# Substitutions in a minibinder against the addiction module toxin RelE

Target, addiction module toxin RelE: MRVEYDPDFLKQLKKLDVRIRNRFKKVIIIFSKDPNNSVLNNHKLKDEWVGYRSIDVTNDYRAIYEEVKVGNETFAYFSAFGTHEELYSSIN

Starting minibinder: QEIRFYLKLFEEGKYTEEEVEKLISLFLKYNKEQGVRLLRFRVLESDKELIDFFSKNFEFVKEEDGYEVYSNKDLEVYIGENKIVLRIKEEQ

This is the structural model for those sequences.
Amino acid sequence: MRVEYDPDFLKQLKKLDVRIRNRFKKVIIIFSKDPNNSVLNNHKLKDEWVGYRSIDVTNDYRAIYEEVKVGNETFAYFSAFGTHEELYSSIN
Amino acid sequence: QEIRFYLKLFEEGKYTEEEVEKLISLFLKYNKEQGVRLLRFRVLESDKELIDFFSKNFEFVKEEDGYEVYSNKDLEVYIGENKIVLRIKEEQ
Repeated sequence: MRVEYDPDFLKQLKKLDVRIRNRFKKVIIIFSKDPNNSVLNNHKLKDEWVGYRSIDVTNDYRAIYEEVKVGNETFAYFSAFGTHEELYSSIN
Repeated sequence: QEIRFYLKLFEEGKYTEEEVEKLISLFLKYNKEQGVRLLRFRVLESDKELIDFFSKNFEFVKEEDGYEVYSNKDLEVYIGENKIVLRIKEEQ
């Protein structure tokens, strides 16, 4: 799976501890090889996040993405990074 | 989001089209250095002006898979029904 990043996603990552950023780097390698790998807990989101998917990065941190098709290419566009509480409390 | 802000300032008469293009180019160069290669916008009701700006100031390239594609030297713009994708070109 090809991956691309929103500027806001990268900004969110840069604010975090290097250990979390390094964990994301490892997770994205797994994702790129097989986005359905069970360790990712990859699943569709509901409600305000309809059309988005979530993968687990740590016990608390999630990376939120959407599949985007441009021409003959499909890629994962990562738009939000945060804890479960941060991501879902801003919805509600 | 910053691109929408620049276009709002243009609509308010604070900047010329040329100044807005320059601001967009600077924003894109900064984000390219951060590893951004694509920007995806979900189309809002207020995005008519954004679409008009690109179709007026960029060269039409092709129509592909429900997208109208425009470009300048820095950027390809894919304008679709529900989303706009900006693809940042590599400098030559």

All structures and outcomes here are computed predictions of binding, not measurements.

## Candidate 1

Changing binder tyrosine 78 to phenylalanine and arginine 87 to tyrosine was predicted to be damaging. Tyr78 had packed against target Val70, while Arg87 had formed a salt bridge with target Glu73, near the like-charged Arg2. The candidate could not be placed reliably on the target, and neither substitution could be blamed individually. The starting design remained the baseline.

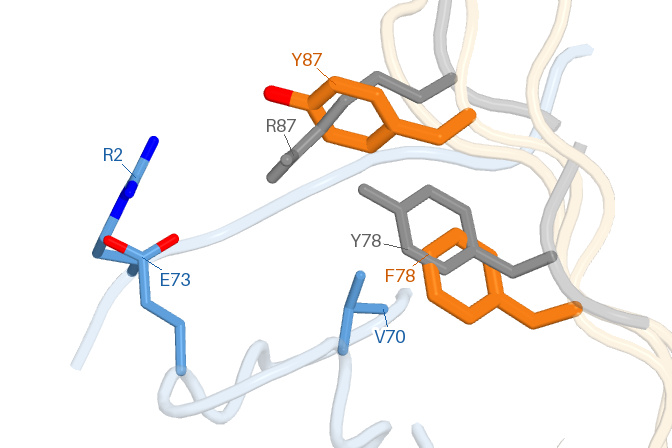
Tyrosine 78 to phenylalanine and arginine 87 to tyrosine near target Arg2, Val70 and Glu73, with old side chains gray, new ones orange and target residues blue. Here and below, any dashes link polar atoms that lie close in one sampled model; only those that persist from model to model count as bonds in the text.

## Candidate 2

The calculation disfavored arginine 37 to glutamate combined with tyrosine 78 to tryptophan. Binder Arg37, though close to target Arg2, had hydrogen bonded to the backbone of Val3 and both packed and paired with Glu4. No dependable pose emerged. Repulsion from target Glu4 or crowding at Val70 could have been responsible, and both substitutions were dropped.

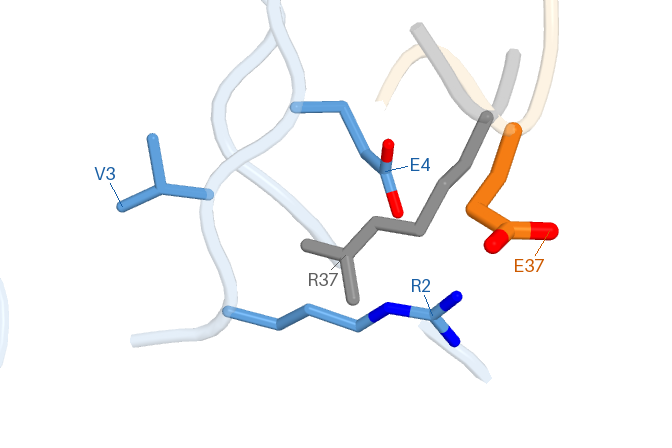
Arginine 37 to glutamate beside target Arg2, Val3 and Glu4.

## Candidate 3

Tyrosine 30 to alanine was predicted to be tolerated, leaving the baseline as it was. Neither side chain, on the binder's second helix, held a consistent contact with the target. Binder Leu38 picked up packing against target Tyr77, without evident benefit.

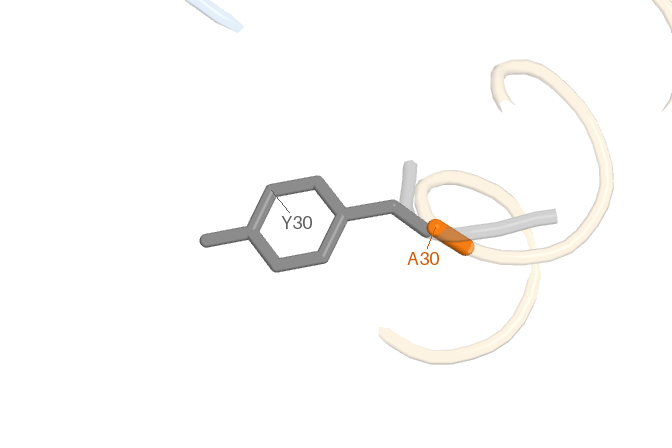
Tyrosine 30 to alanine, with no target residue near enough to draw.

## Candidate 4

Lysine 83 to arginine scored level with the baseline and was not kept. The lysine, on the binder's fifth strand, had no stable partner, and the arginine only grazed target Glu67, Val68 and Lys69.

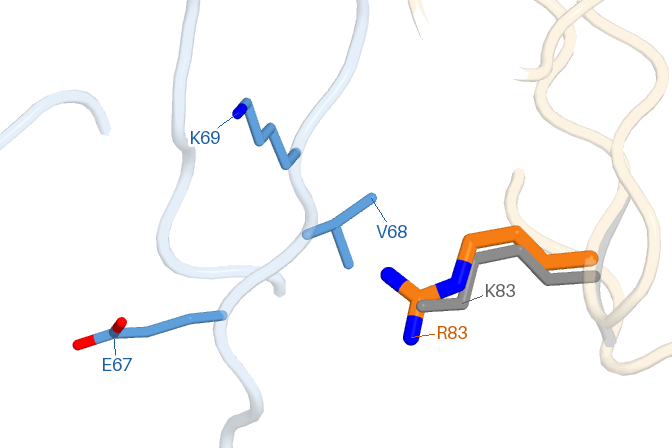
Lysine 83 to arginine near target Glu67, Val68 and Lys69.

## Candidate 5

With leucine 38 to methionine, the modelled interface improved. On the binder's first strand, Leu38 had packed against target Glu4 and Phe75; methionine kept both and also reached Tyr77. Its longer, flexible, nonpolar side chain probably fitted the two aromatic rings better. This candidate became the baseline.

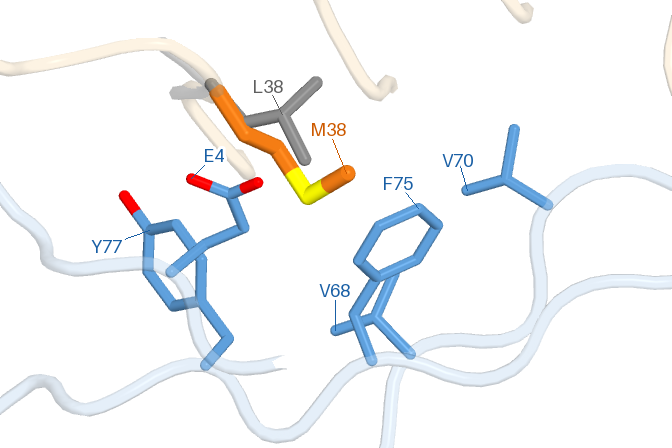
Leucine 38 to methionine among target Glu4, Val68, Val70, Phe75 and Tyr77.

## Candidate 6

Arginine 87 to leucine made no appreciable difference to the prediction and was set aside. Binder Arg87 had paired with target Glu73 and packed on Phe75, whereas leucine merely brushed Val70. That salt bridge therefore appeared dispensable.

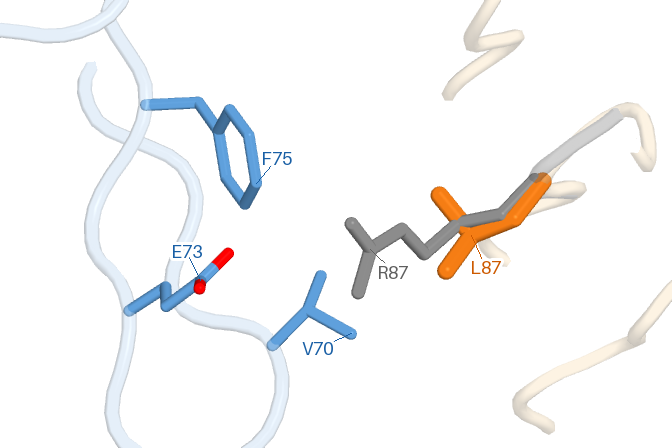
Arginine 87 to leucine near target Val70, Glu73 and Phe75.

## Candidate 7

Together, arginine 42 to valine, tyrosine 78 to glycine and lysine 83 to isoleucine scored far below the baseline and were discarded. Binder Arg42 had rested on target Tyr52 and paired with Glu66, Tyr78 had covered target Val70, and Lys83 had lain at the fringe of target Glu66 and Glu67. The candidate had no trustworthy pose. It gave up two positive charges near acidic residues and put a glycine, often destabilizing, into a strand; any of these may have contributed.

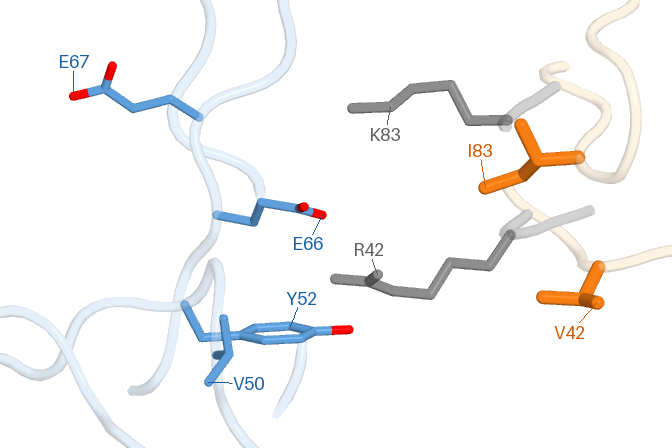
Arginine 42 to valine and lysine 83 to isoleucine, laid onto the earlier pose near target Val50, Tyr52, Glu66 and Glu67.

## Candidate 8

Aspartate 65 to alanine with tyrosine 67 to tryptophan was predicted to be advantageous, and the pair entered the baseline. Binder residue 65, in a loop, only skimmed target Gly71 and Asn72 in either form. On the third strand, Tyr67 had hydrogen bonded to the backbone of target Lys69, while the broader tryptophan packed across Lys69, Val70 and Gly71.

Elsewhere, binder Arg4 gained a salt bridge to target Asp8, Tyr30 packed on target Pro7, and Glu64 hydrogen bonded to target Asn72, although Arg37 lost hold of target Glu4. With such scattered changes, the gain could not be assigned to one substitution.

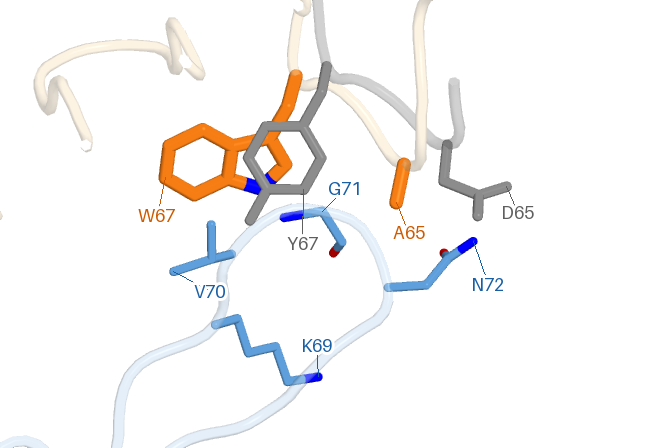
Tyrosine 67 to tryptophan and aspartate 65 to alanine beside target Lys69, Val70, Gly71 and Asn72, with the old binder laid onto the new pose.

## Candidate 9

The modelled interface deteriorated sharply with methionine 38 to lysine. Methionine had packed against target Glu4, Phe75 and Tyr77, and with lysine no convincing complex was found. Despite the nearby glutamate, this largely aromatic patch seemed to suit leucine or methionine much better than a charged tip. Met38 stayed.

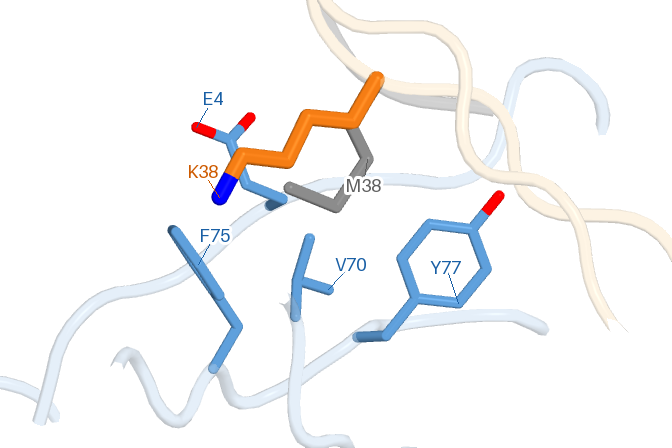
Methionine 38 to lysine, laid onto the earlier pose near target Glu4, Val70, Phe75 and Tyr77.

## Candidate 10

The calculation favored the combination of arginine 40 to valine, alanine 65 to glutamine and arginine 87 to leucine. Binder Val40, a residue well suited to strands, kept the arginine's packing on target Val68 and Tyr77 and its backbone hydrogen bond to Tyr77. It surrendered the salt bridge to target Glu66, but binder Arg42 and Lys83 both took up that partner. Gln65 made no lasting contact. Leu87 lost the pairing with target Glu73 and only grazed Phae75's edge of the interface, but it also removed a positive charge near Arg2.

Binder Trp67 traded packing on target Lys69 for a hydrogen bond to its backbone, and Glu64 let go of target Asn72. Leu87 alone had been neutral earlier, hinting that the other substitutions or the combination mattered. All three were carried forward.

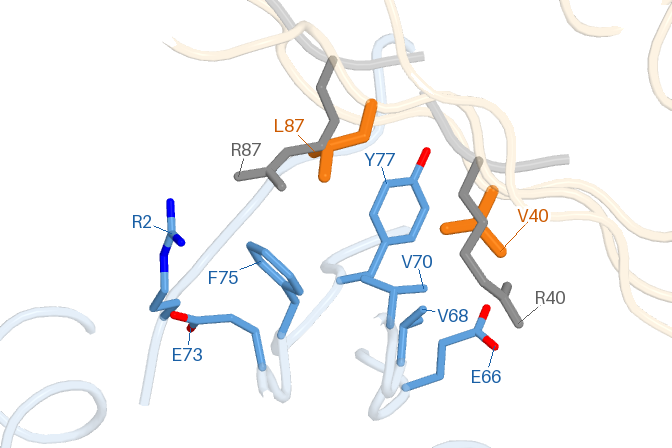
Arginine 40 to valine and arginine 87 to leucine, with target Arg2, Glu66, Val68, Glu73, Phe75 and Tyr77.

## Candidate 11

Arginine 4 to glutamate was predicted to be severely damaging. From the binder's first helix, Arg4 had packed against target Asp8 and formed a salt bridge with it. Glutamate found no regular partner, and binder Val36 lost its packing on target Pro7. Reversing the charge probably turned attraction into repulsion, and Arg4 was retained.

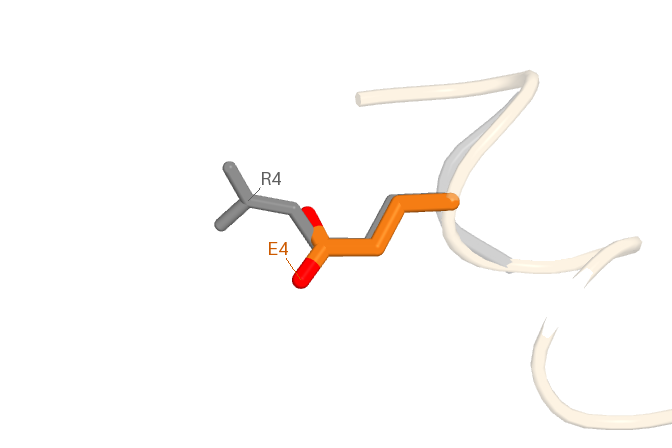
Arginine 4 to glutamate, with the old binder laid onto the new pose and no target residue near enough to draw.

## Candidate 12

Leucine 7 to arginine scored above the baseline and replaced it. Binder Leu7 had made no persistent contact, but arginine reached target Asp6 in a salt bridge, and binder Arg37 regained its packing on target Glu4. One helical turn from Arg4, the new charge plausibly completed a basic face opposite the target's two aspartates.

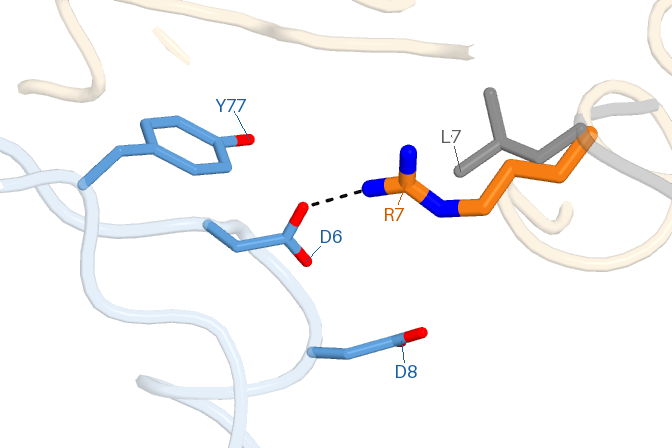
Leucine 7 to arginine near target Asp6, Asp8 and Tyr77.

## Candidate 13

Isoleucine 51 to lysine with glutamate 64 to serine was tolerated in the model, but not adopted. Binder position 51, on the third helix, engaged the target in neither form, and serine lost only Glu64's glancing contact with target Asn72. Binder Arg37 slipped off target Glu4 at no apparent cost.

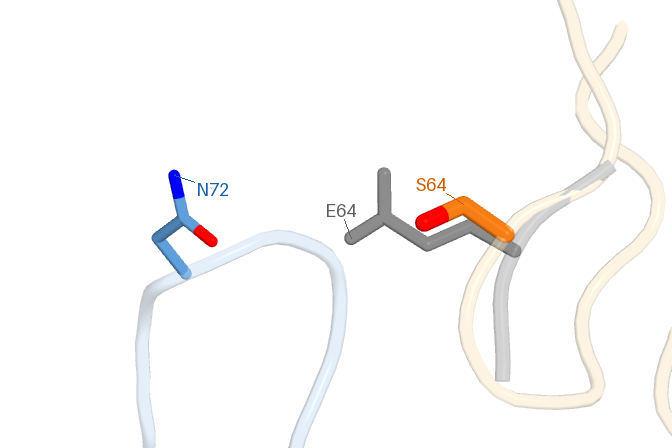
Glutamate 64 to serine near target Asn72.

## Candidate 14

Changing leucine 39, valine 40 and glutamate 64 each to methionine was strongly disfavored by the calculation. Binder Met39 still packed on target Pro7, and Met64 moved from the edge of target Asn72 onto Gly71. Met40 added target Glu66 to its packing on Val68 and Tyr77, but the backbone hydrogen bond to Tyr77 disappeared. Binder Trp67 also lost target Lys69 and Val70, and Lys83 lost its salt bridge to target Glu66.

The substitutions may jointly have shifted the binder's sheet against the target. Length at position 40 was an insufficient explanation, since arginine had kept the backbone bond. None was retained.

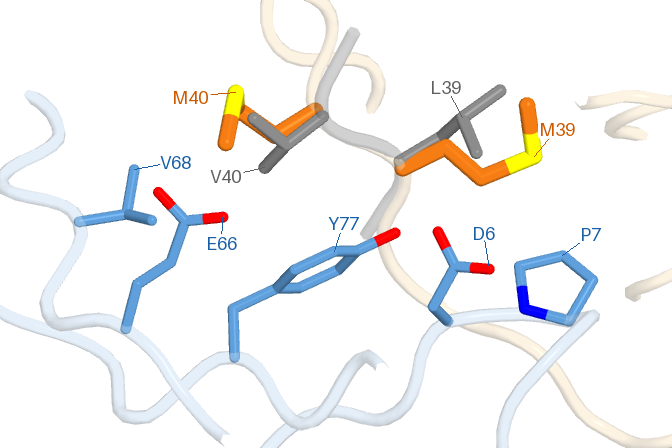
Valine 40 to methionine and leucine 39 to methionine, with target Asp6, Pro7, Glu66, Val68 and Tyr77.

## Candidate 15

Valine 61 to leucine left the prediction essentially unchanged, so the baseline stood. Neither residue, on the binder's second strand, made sustained contact with the target. The packing of binder Arg37 on target Glu4 again vanished without penalty.

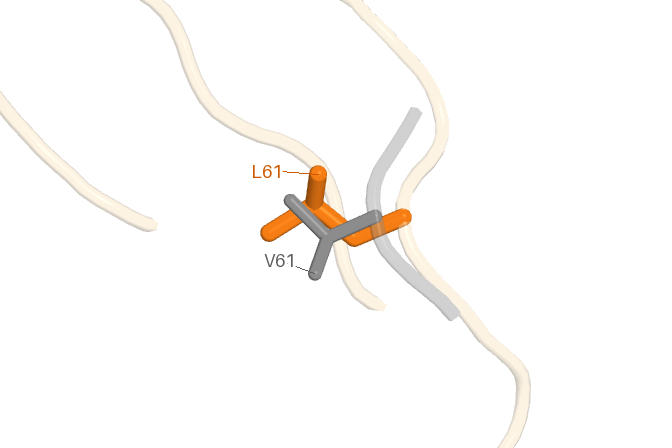
Valine 61 to leucine, with no target residue near enough to draw.

## Candidate 16

Leucine 39 to glutamine scored far below the baseline and was rejected. Binder Leu39 had packed on target Pro7, and the glutamine variant yielded no reliable pose. A polar amide was probably a poor partner for the proline ring, though it might also have disturbed the binder's own packing.

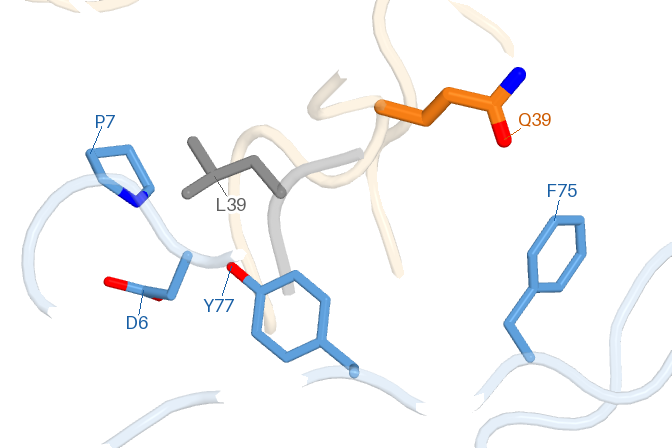
Leucine 39 to glutamine, laid onto the earlier pose near target Asp6, Pro7, Phe75 and Tyr77.

## Candidate 17

Returning tryptophan 67 to tyrosine was predicted to be tolerated, and the baseline kept its tryptophan. Tyrosine preserved the packing on target Val70 but not the hydrogen bond to the Lys69 backbone. Meanwhile, binder Glu64 bonded to the backbone of target Gly71, and Val85 packed on target Val68. Either aromatic ring appeared adequate in this setting.

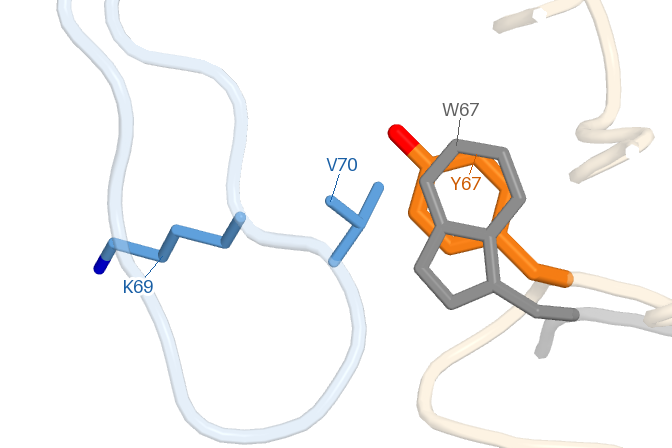
Tryptophan 67 to tyrosine beside target Lys69 and Val70.

## The final design

Candidate 12 was the best overall, scoring far above the start with a confidently modelled interface. It carried leucine 7 to arginine, leucine 38 to methionine, arginine 40 to valine, aspartate 65 to glutamine, tyrosine 67 to tryptophan and arginine 87 to leucine.

Final sequence: QEIRFYRKLFEEGKYTEEEVEKLISLFLKYNKEQGVRMLVFRVLESDKELIDFFSKNFEFVKEEQGWEVYSNKDLEVYIGENKIVLLIKEEQ

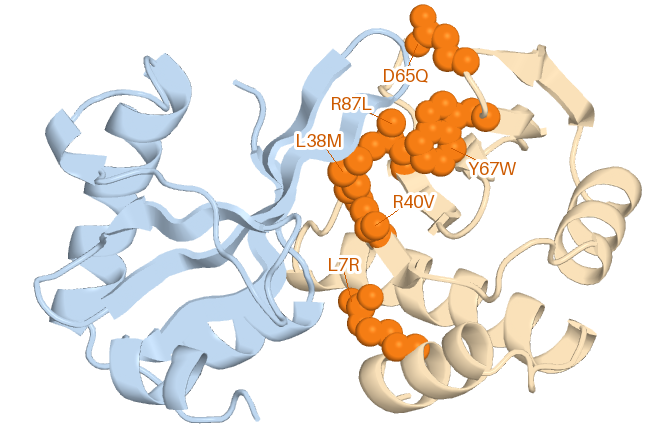
The final complex, with the target pale blue, the binder pale orange and side chains that differ from the start as orange spheres.

## What the predictions favored against RelE

The predictions favored a nonpolar first strand at the center of the interface: Met38 on target Phe75 and Tyr77, Leu39 on target Pro7, and Val40 on target Val68 and Tyr77, with a backbone hydrogen bond to the latter. Binder Tyr30 and Val36 also covered target Pro7, while tryptophan or tyrosine at 67 and Tyr78 covered target Val70.

Around this core, the calculations favored positive side chains facing the target's acids, most clearly binder Arg4 at Asp8 and Arg7 at Asp6. Binder Arg42 and Lys83 shared target Glu66, Arg42 also hydrogen bonded to target Tyr52, and binder Glu90 paired with target Arg2. Positions 51, 61 and 87 appeared more forgiving.

The clearest things to avoid were glutamate at binder position 4, lysine at 38 and glutamine at 39, each predicted to be very damaging alone. Every candidate that replaced Tyr78 was also disfavored, though always alongside other substitutions, so its importance remained an inference.